# Pairing a minibinder with the strand edge of a bacterial thiamine-binding protein

An exposed β-strand offers backbone hydrogen bonds to almost any partner strand, so a binder needs its side chains to tell one edge from another. On this target, a bacterial thiamine-binding protein domain-containing protein, the edge lies beside a helix that mixes greasy and charged residues. Structures and effects on binding all came from computation, with no experiment behind them.

Target sequence: MLFSLAMFPVGGGDSLVEPVSEVIDEIDRSGLPYEVTGMDTVIEGEWDEVMPVIKRAEERLRQKHDRVYMLLAVDDHKGATNRLNQAVRDVEKRLGKPVSR

Starting minibinder: MSVLARAFDFLMDLFRSDSDPIDSLRVGDHTFDAYRVDGYFVLSGDGRGLTYDEIREVIERAMDEYEVDTVVLVVDR

Folding the sequences together gives this model.
């Protein structure tokens, strides 16, 4: 199952780099396979694995921000796992740094 | 373009048009407008006080009721 997440503060200032980086860091710390895209992060897992991670990421944003936008897509396609592993390698090449799975 | 990017563009176009949701879904004290977009579903609403159990419930309900494999939830919280 794939979860695509974009989460960021409402009126949080001129830059989203720090808030977006904090969300990605929480996902990275989870040990779940993930891919960072231009707008969102795709996470592979099941409901009980992924929801606690998203919740922790939101709690982290709320330490500095009263209100957040959440865009969450859930996709239950059978072949998505194999594509995610390949896409993680491609993102690592573009970013010039490792991306955790 | 990712599913989230397409859903965001759809919602921006929605604010510029008179398109109505095709349905309404209720979970707890929360009501969501439901839109069908190119083989997936968008749920939009106020997410303040929405629990993570309710997020799962409304998405799973939309998948079952509308027979889709992909649901996008768009909320402010």
């Amino acid at each position: 199952m794939l979860f695509s997440l974009a989460m960021f503060p409402v009126g949080g200032g001129d830059s989203l780099v720090e808030p977006v980086s904090e969300v990605i860091d929480e996902i990275d710390r989870s040990g779940l396979p993930y891919e960072v895209t231009g707008m969102d992060t795709v996470i592979e897992g099941e409901w009980d694995e992924v929801m606690p991670v998203i919740k922790r990421a939101e709690e982290r944003l709320r330490q500095k921000h009263d209100r957040v936008y959440m865009l969450l897509a859930v996709d239950d396609h059978k072949g998505a796992t194999n594509r995610l592993n390949q896409a993680v390698r491609d993102v690592e090449k573009r970013l010039g740094k490792p991306v955790s799975r | 373009m990712s599913v989230l990017a397409r859903a965001f563009d759809f919602l921006m176009d929605l604010f510029r048009s008179d398109s109505d949701p095709i349905d309404s879904l209720r979970v707890g004290d929360h009501t969501f407008d439901a839109y069908r977009v190119d083989g997936y579903f968008v749920l939009s609403g106020d997410g303040r006080g929405l629990t993570y159990d309710e997020i799962r419930e409304v998405i799973e309900r939309a998948m079952d009721e509308y027979e889709v494999d992909t649901v996008v939830l768009v909320v402010d919280r």

The 77-residue binder paired its fourth strand with the target's strand from Val68 to Asp75. Its second helix lay against the target helix running from Trp47 to Arg62, and its first helix reached toward the target's Ser4 and Asp40. Every mutation below was in the binder, and each variant was compared with the parent sequence, the best design up to that point.

## Variant 1: E60D, D69S, L73V

Glu60 leaned on and hydrogen-bonded to the target's Trp47, while Asp69 and Leu73 made backbone bonds to its Asp76 and Leu72. Predicted affinity was lower. Both backbone bonds survived and Ser69 added contact with the target's His77, but Asp60 lost Trp47. The shorter acid probably could not reach the indole.

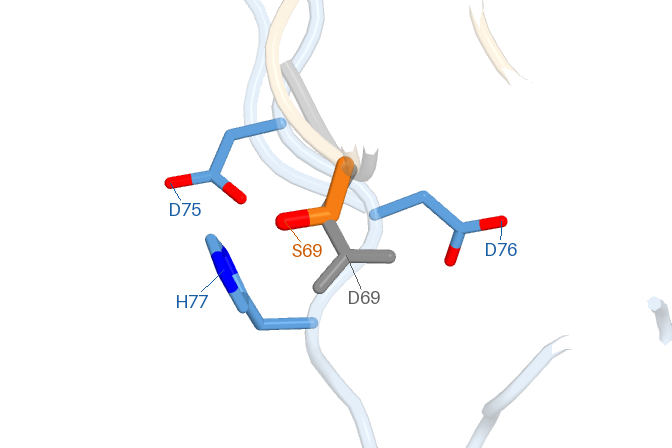
D69S near the target's Asp75, Asp76 and His77, with the old side chain gray, the new one orange and target residues blue. Dashes in these pictures mark polar contacts in a single prediction; the text follows the consensus of the predictions, so the two can differ.

## Variant 2: R56I, I59F, L73K

Arg56 and Ile59, in the second helix, both touched the target's Trp47. Arg56 also formed a salt bridge with its Asp48, Ile59 met its Val74, and Leu73 paired with its strand. The modelled interaction got much weaker, and the binder could not be placed reliably. Crowding by phenylalanine or burial of lysine's charge might have been responsible, but no contacts could be read.

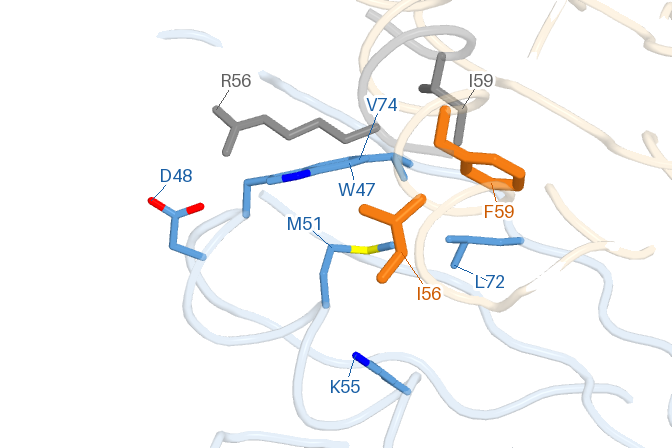
I59F and R56I with the target's Trp47, Asp48, Met51 and Val74.

## Variant 3: R56M, V72W

Arg56 spanned the target's Trp47 and Asp48, and Val72 rested against its Ala73. This variant was expected to be a weaker binder. Met56 kept only Trp47. Trp72 still met Ala73, but the binder's Leu4 lost the target's Ala6 and Leu71, suggesting that the bulky ring displaced the first helix.

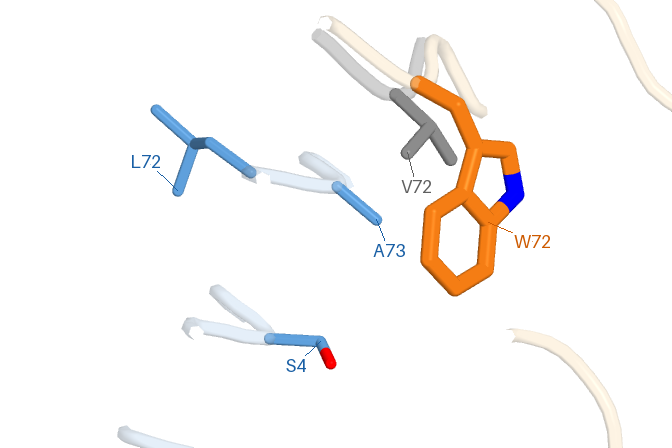
V72W near the target's Ser4, Leu72 and Ala73, with the old binder laid onto the new pose.

## Variant 4: L4V, L73V

Leu4, in the first helix, nestled among the target's Ser4, Leu5, Ala6, Asp40, Leu71 and Leu72, while Leu73 bonded to the backbone of Leu72. Predicted affinity hardly moved. Val4 retained just Ser4 and Asp40, and Val73 preserved the strand pairing. Leu4's wide reach was apparently dispensable, and L73V looked an unlikely cause of the first variant's decline.

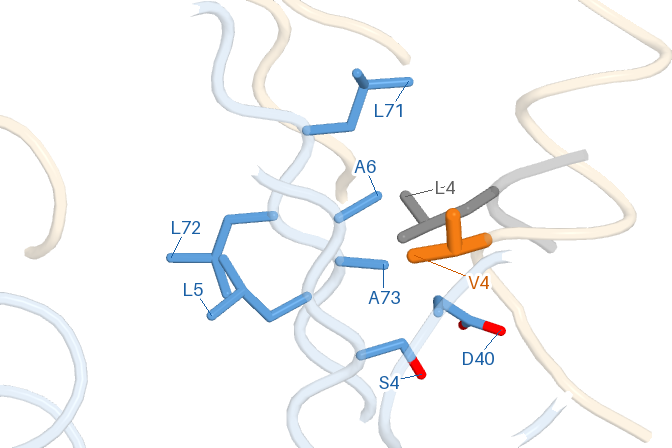
L4V among the target's Ser4, Leu5, Ala6, Asp40 and Leu71.

## Variant 5: F41I, D69S, D76S

Phe41 had no lasting contact with the target. Asp69 bonded to the backbone of the target's Asp76, and the binder's own Asp76 met the target's Tyr69 and formed a salt bridge with its Arg67. The modelled interaction got stronger, and this became the parent sequence.

Ile41 remained off the interface, Ser76 hydrogen-bonded to Arg67, and Ser69 added contact with the target's His77. Removing a negative charge near the target's Asp75 and Asp76 may have helped, although D69S had also been part of the first variant's decline and was never tested alone.

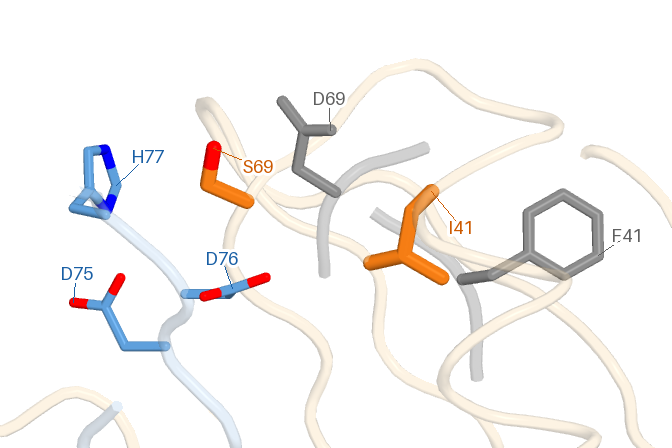
D69S and F41I, shown with the target's Asp75, Asp76 and His77.

## Variant 6: L4N, M63F, S76N

Leu4 sat by the target's Ser4, Asp40 and Leu71, Met63 covered its Val74 and Asp76, and Ser76 bonded to its Arg67. Predicted affinity was essentially unchanged. Asn4 hydrogen-bonded to Asp40 and nearby target backbone, Phe63 kept methionine's partners, and Asn76 lost the Arg67 bond. The new polar bonds may only have repaid the cost of taking an amide out of water.

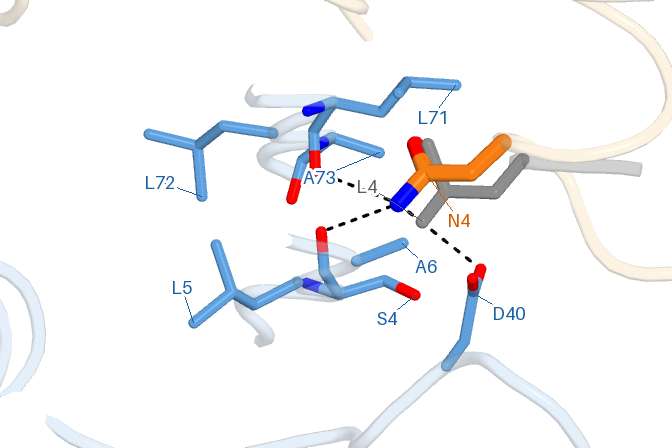
L4N with the target's Ser4, Asp40, Leu71 and Ala73.

## Variant 7: R48L, I55V, R56P

Arg48 sat near the target's similarly charged Arg67, Ile55 grazed its Met70 and Leu72, and Arg56 engaged its Trp47 and Asp48. The modelled interaction weakened. Leu48 left the interface, Val55 and Pro56 touched the target's Met51, and Pro56 kept Trp47 without the salt bridge. Proline lacks the backbone NH a helix uses, which may have outweighed any relief of charge repulsion.

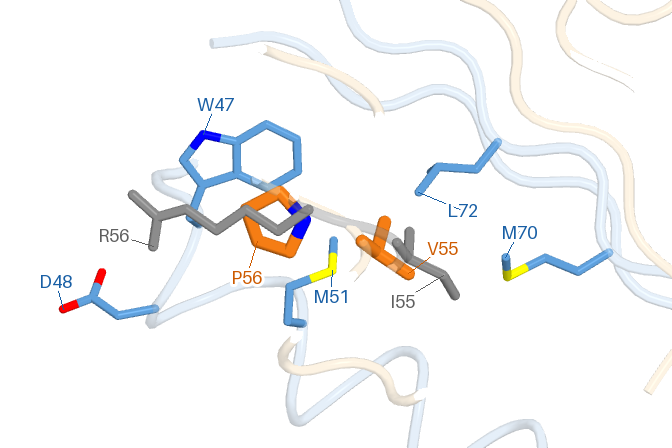
R56P and I55V beside the target's Trp47, Asp48 and Met51.

## Variant 8: A5I, I55V, R77V

Ala5 brushed the target's Met39, and Ile55 its Met70 and Leu72. The terminal Arg77 lay across the target's Glu58 and Met70, formed a salt bridge with Glu58, and made backbone bonds to Arg62 and Val68. The result was expected to bind more weakly. Ile5 and Val55 offered little contact. Val77 kept the strand pairing but lost the salt bridge, Met70 and the Arg62 bond, the likeliest source of the decline.

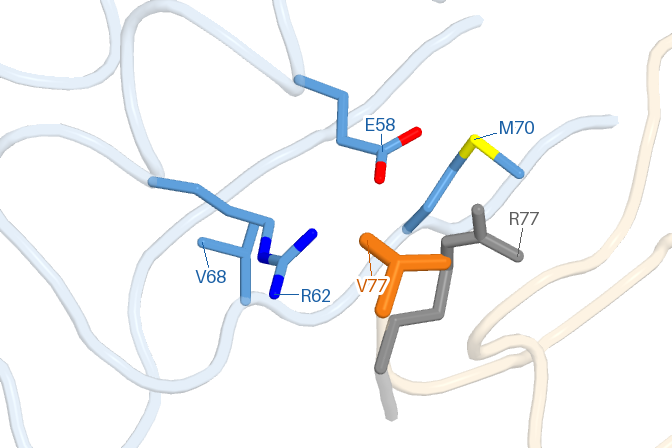
R77V with the target's Glu58, Arg62, Val68 and Met70.

## Variant 9: R56L, M63I, R77S

Arg56 and Arg77 formed salt bridges with the target's Asp48 and Glu58, and Met63 covered its Val74 and Asp76. Predicted affinity fell sharply. Leu56 kept only Trp47, and Ile63 lost Val74. Ser77 hydrogen-bonded to the target's Glu58 and Arg62 but no longer paired with Val68. Losses spread along the interface probably added up.

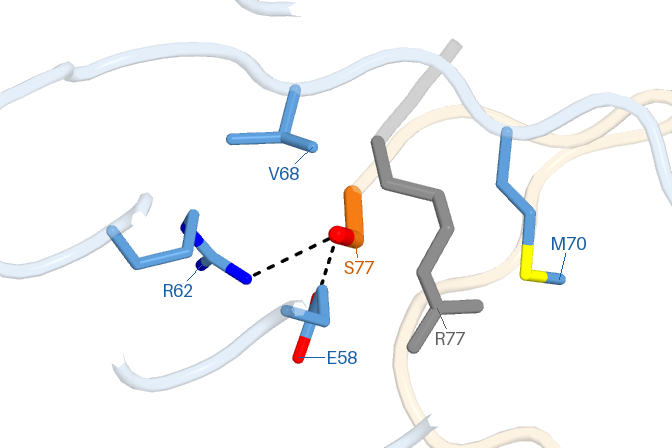
R77S near the target's Glu58, Arg62, Val68 and Met70.

## Variant 10: R56K, E60H, M63H

Along the second helix, Arg56 and Glu60 flanked the target's Trp47, and Met63 touched its Val74 and Asp76. The modelled interaction got weaker. Lys56 stayed on Trp47 but, despite its charge, made no bridge to the target's Asp48. His63 bonded to the Val74 backbone, while His60 lost Trp47. As in the first variant, losing glutamate's hold on the indole was a plausible cost.

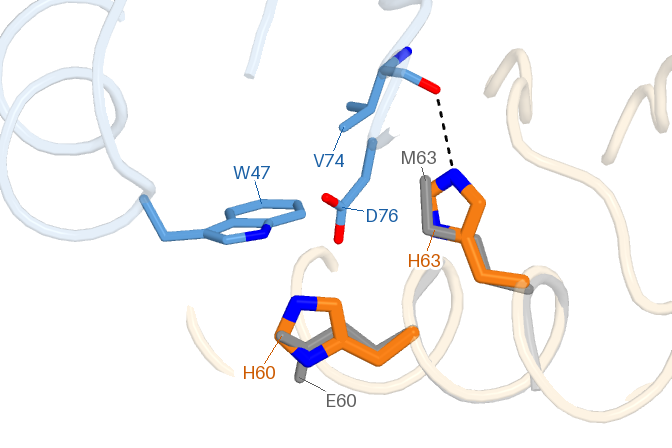
M63H and E60H with the target's Trp47, Val74 and Asp76.

## Variant 11: Y52F, V75L, S76P

Tyr52 lay among the target's Met51, Ile54, Lys55 and Met70, hydrogen-bonding to Glu58 and the Ile54 backbone. Val75 paired with the Met70 backbone, and Ser76 bonded to the target's Arg67. This was expected to be a much weaker binder. Phe52 lost both hydrogen bonds and Met70, Leu75 stayed paired, and Pro76 lost Arg67. The missing hydroxyl was a likely cause, though proline could also have strained the strand.

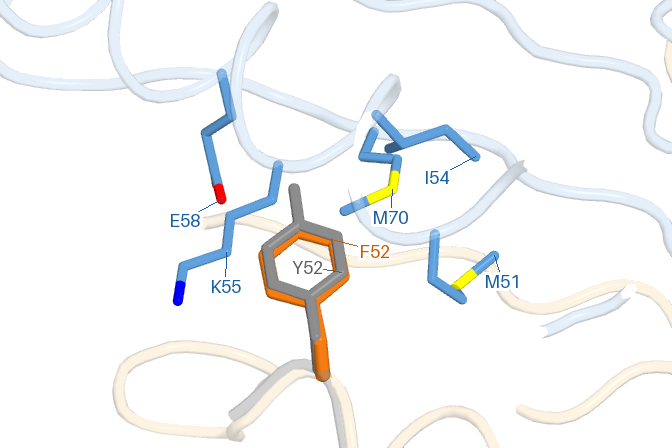
Y52F among the target's Met51, Ile54, Lys55, Glu58 and Met70.

## Variant 12: L4F, M63A, R77Q

Leu4 occupied the patch around the target's Ser4 and Leu71, Met63 covered its Val74, and Arg77 bridged to its Glu58. Predicted affinity was far lower. Phe4 stayed in the patch, but Ala63 no longer reached the target. Gln77 kept its backbone bonds without the salt bridge, and the binder's Tyr52 also lost Glu58. Arg77 may therefore have helped hold the tyrosine in place.

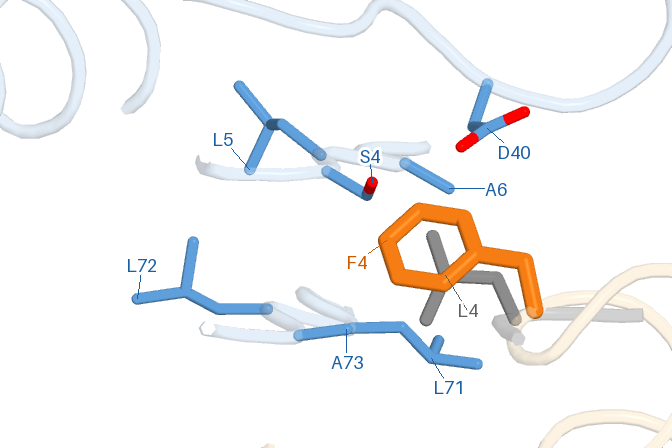
L4F with the target's Leu5, Ala6, Asp40 and Leu71.

## Variant 13: Y66H, S76D

Tyr66 had no regular partner on the target, while Ser76 met its Arg67 and Tyr69. The modelled interaction stayed about as strong. His66 remained uninvolved, and Asp76 restored the original salt bridge to Arg67. Charge here seemed to matter little, so the fifth variant's gain probably came from F41I or D69S.

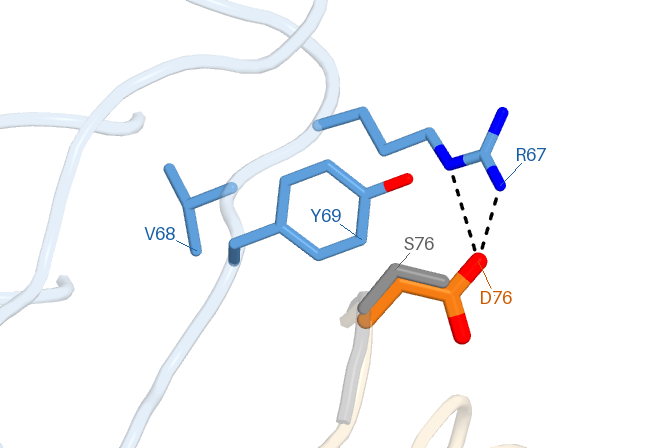
S76D beside the target's Arg67, Val68 and Tyr69.

## Variant 14: I59L, S69M, R77D

Ile59 touched the target's Trp47 and Val74, Ser69 its Asp76 and His77, and Arg77 the area around its Glu58. Predicted affinity dropped steeply. Leu59 and Met69 kept their partners. Asp77 formed a salt bridge with the target's Arg62 but abandoned Glu58, Val68 and Met70, and the binder's Tyr52 again lost its bond to Glu58. Pairing with Arg62 appeared a poor exchange.

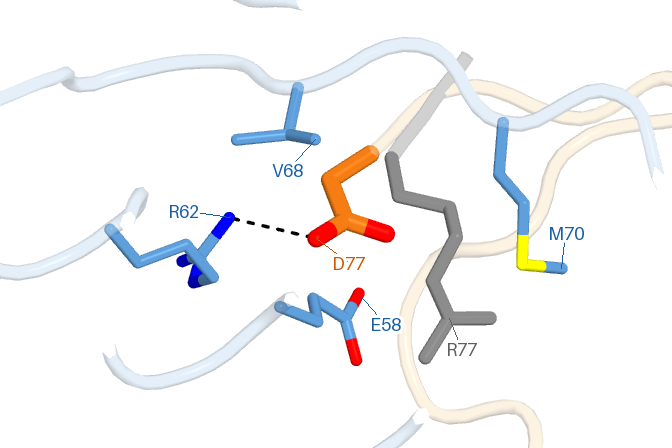
R77D with the target's Glu58, Arg62, Val68 and Met70.

## Variant 15: S2N, R56Y, R77I

Ser2 skimmed the target's Asp40, while Arg56 and Arg77 bridged to its Asp48 and Glu58. The modelled interaction became much weaker. Asn2 bonded to Asp40, Tyr56 touched the target's Trp47, and Ile77 kept its backbone bonds and Met70. Both bridges vanished, however, along with the bond from the binder's Tyr52 to Glu58. Nonpolar contact seemingly could not replace that polar network.

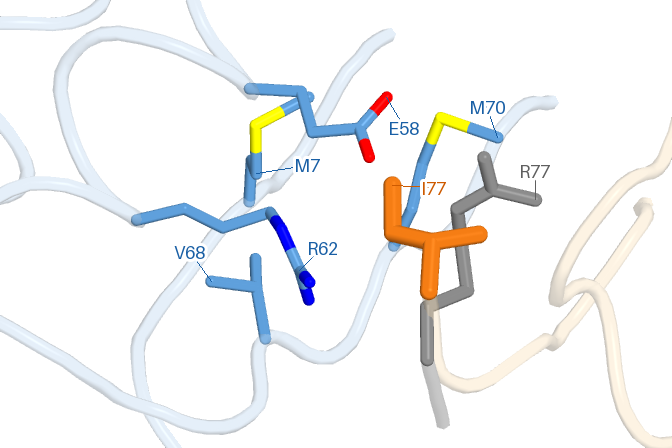
R77I near the target's Glu58, Arg62, Val68 and Met70.

## Variant 16: F32L, R56Q, S76D

Phe32 was off the interface, Arg56 engaged the target's Trp47 and Asp48, and Ser76 bonded to its Arg67. The variant was expected to bind about as well as the parent sequence. Leu32 made no contact, Asp76 bridged to Arg67, and Gln56 kept Trp47 while losing Asp48. Since S76D had looked neutral before, the Asp48 bridge appeared dispensable, and its loss alone was unlikely to explain the earlier declines.

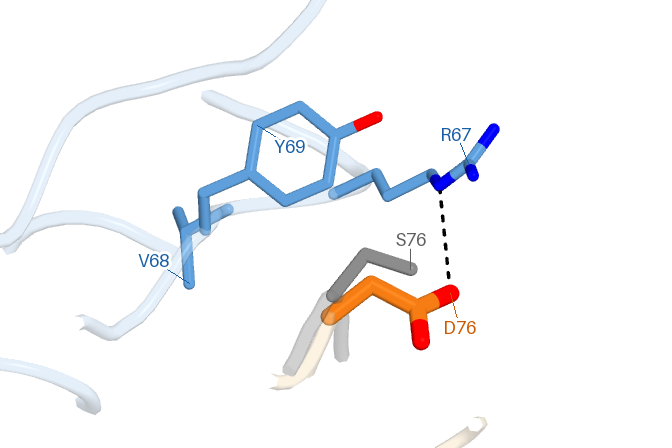
S76D with the target's Arg67, Val68 and Tyr69.

## Variant 17: R48K, M63S

Arg48 lay near the target's Arg67, and Met63 covered its Val74 and Asp76. Predicted affinity was lower. Lys48 only grazed Arg67, Ser63 lost both partners, and the binder's Glu60 no longer leaned on the target's Trp47. Because phenylalanine had been tolerated at position 63, the loss of a large nonpolar side chain was the likelier explanation.

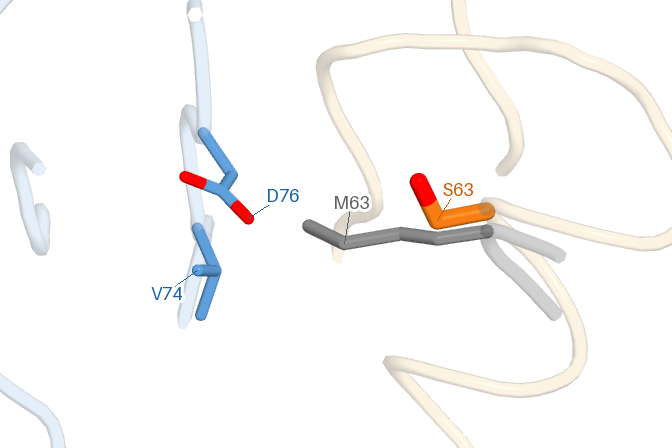
M63S near the target's Val74 and Asp76.

## Variant 18: D9P, L14I, V72I

Asp9 and Leu14, in the first helix, had no persistent target contact, and Val72 rested against the target's Ala73. Predicted affinity was higher, and all three mutations entered the parent sequence. Pro9 and Ile14 stayed off the interface, Ile72 kept Ala73, and the binder's Ser2 gained a hydrogen bond to the target's Asp40. Isoleucine may have fitted more snugly without tryptophan's bulk, or the first helix may have settled differently.

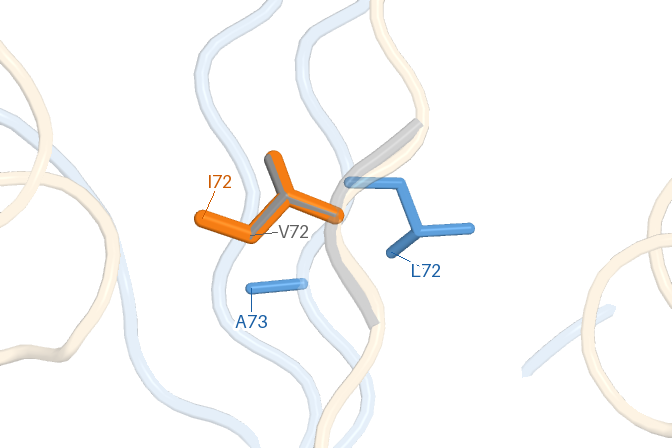
V72I beside the target's Leu72 and Ala73.

## Variant 19: M1S, F8M

Met1 had no steady partner, and Phe8 touched the target's Met39. The modelled interaction got stronger, and both mutations were kept. Ser1 stayed free and Met8 still met Met39, so the contacts did not explain the gain.

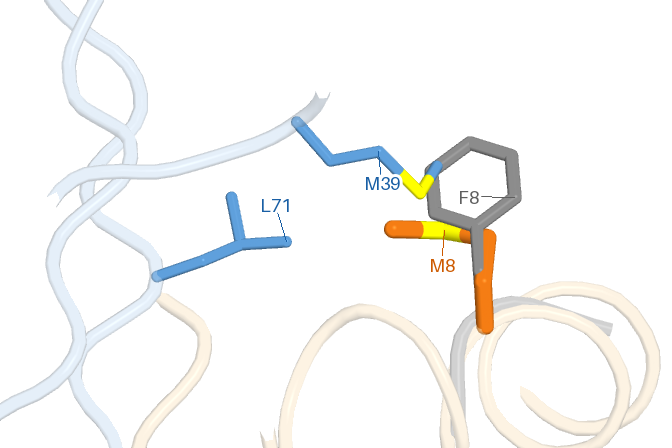
F8M with the target's Met39 and Leu71.

## What the predictions favored at this site

The best design overall was variant 19, which carried M1S, F8M, D9P, L14I, F41I, D69S, V72I and D76S. Its interface was modelled with confidence, and its predicted affinity was far higher than the starting binder's.

Final sequence: SSVLARAMPFLMDIFRSDSDPIDSLRVGDHTFDAYRVDGYIVLSGDGRGLTYDEIREVIERAMDEYEVSTVILVVSR

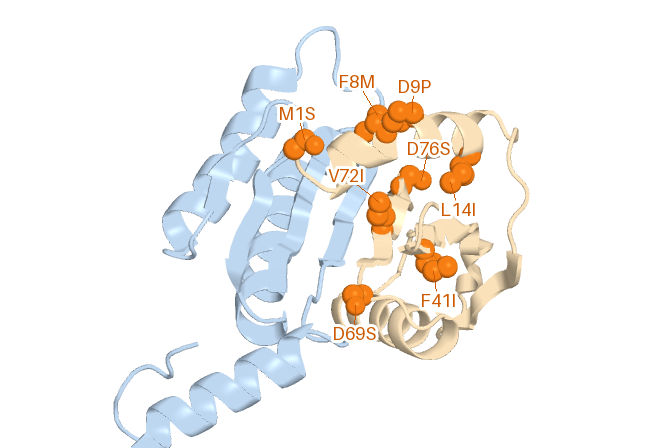
The final complex, with the target pale blue, the binder pale orange and the side chains that differ from the start as orange spheres.

The predictions favored a continuous backbone pairing from binder positions 69 to 77, ending in arginine. Every variant that replaced Arg77 had lower predicted affinity, though each carried other mutations. Together with Tyr52, it supplied polar partners for the target's Glu58 and nonpolar cover for its Met70.

Along the second helix, the models preferred a long polar side chain at 56 (arginine or glutamine), an aliphatic one at 59 and glutamate at 60, all around the target's Trp47. Position 63 suited methionine or phenylalanine over the target's Val74. Elsewhere, isoleucine at 72, serine at 69 and methionine at 8 accompanied predicted gains without being isolated, while positions 4 and 76 tolerated several side chains.

The predictions argued against shortening 60 or 63, a bulky ring at 72, proline at 56 or 76, and any change that left the target's Glu58 without its tyrosine and arginine partners.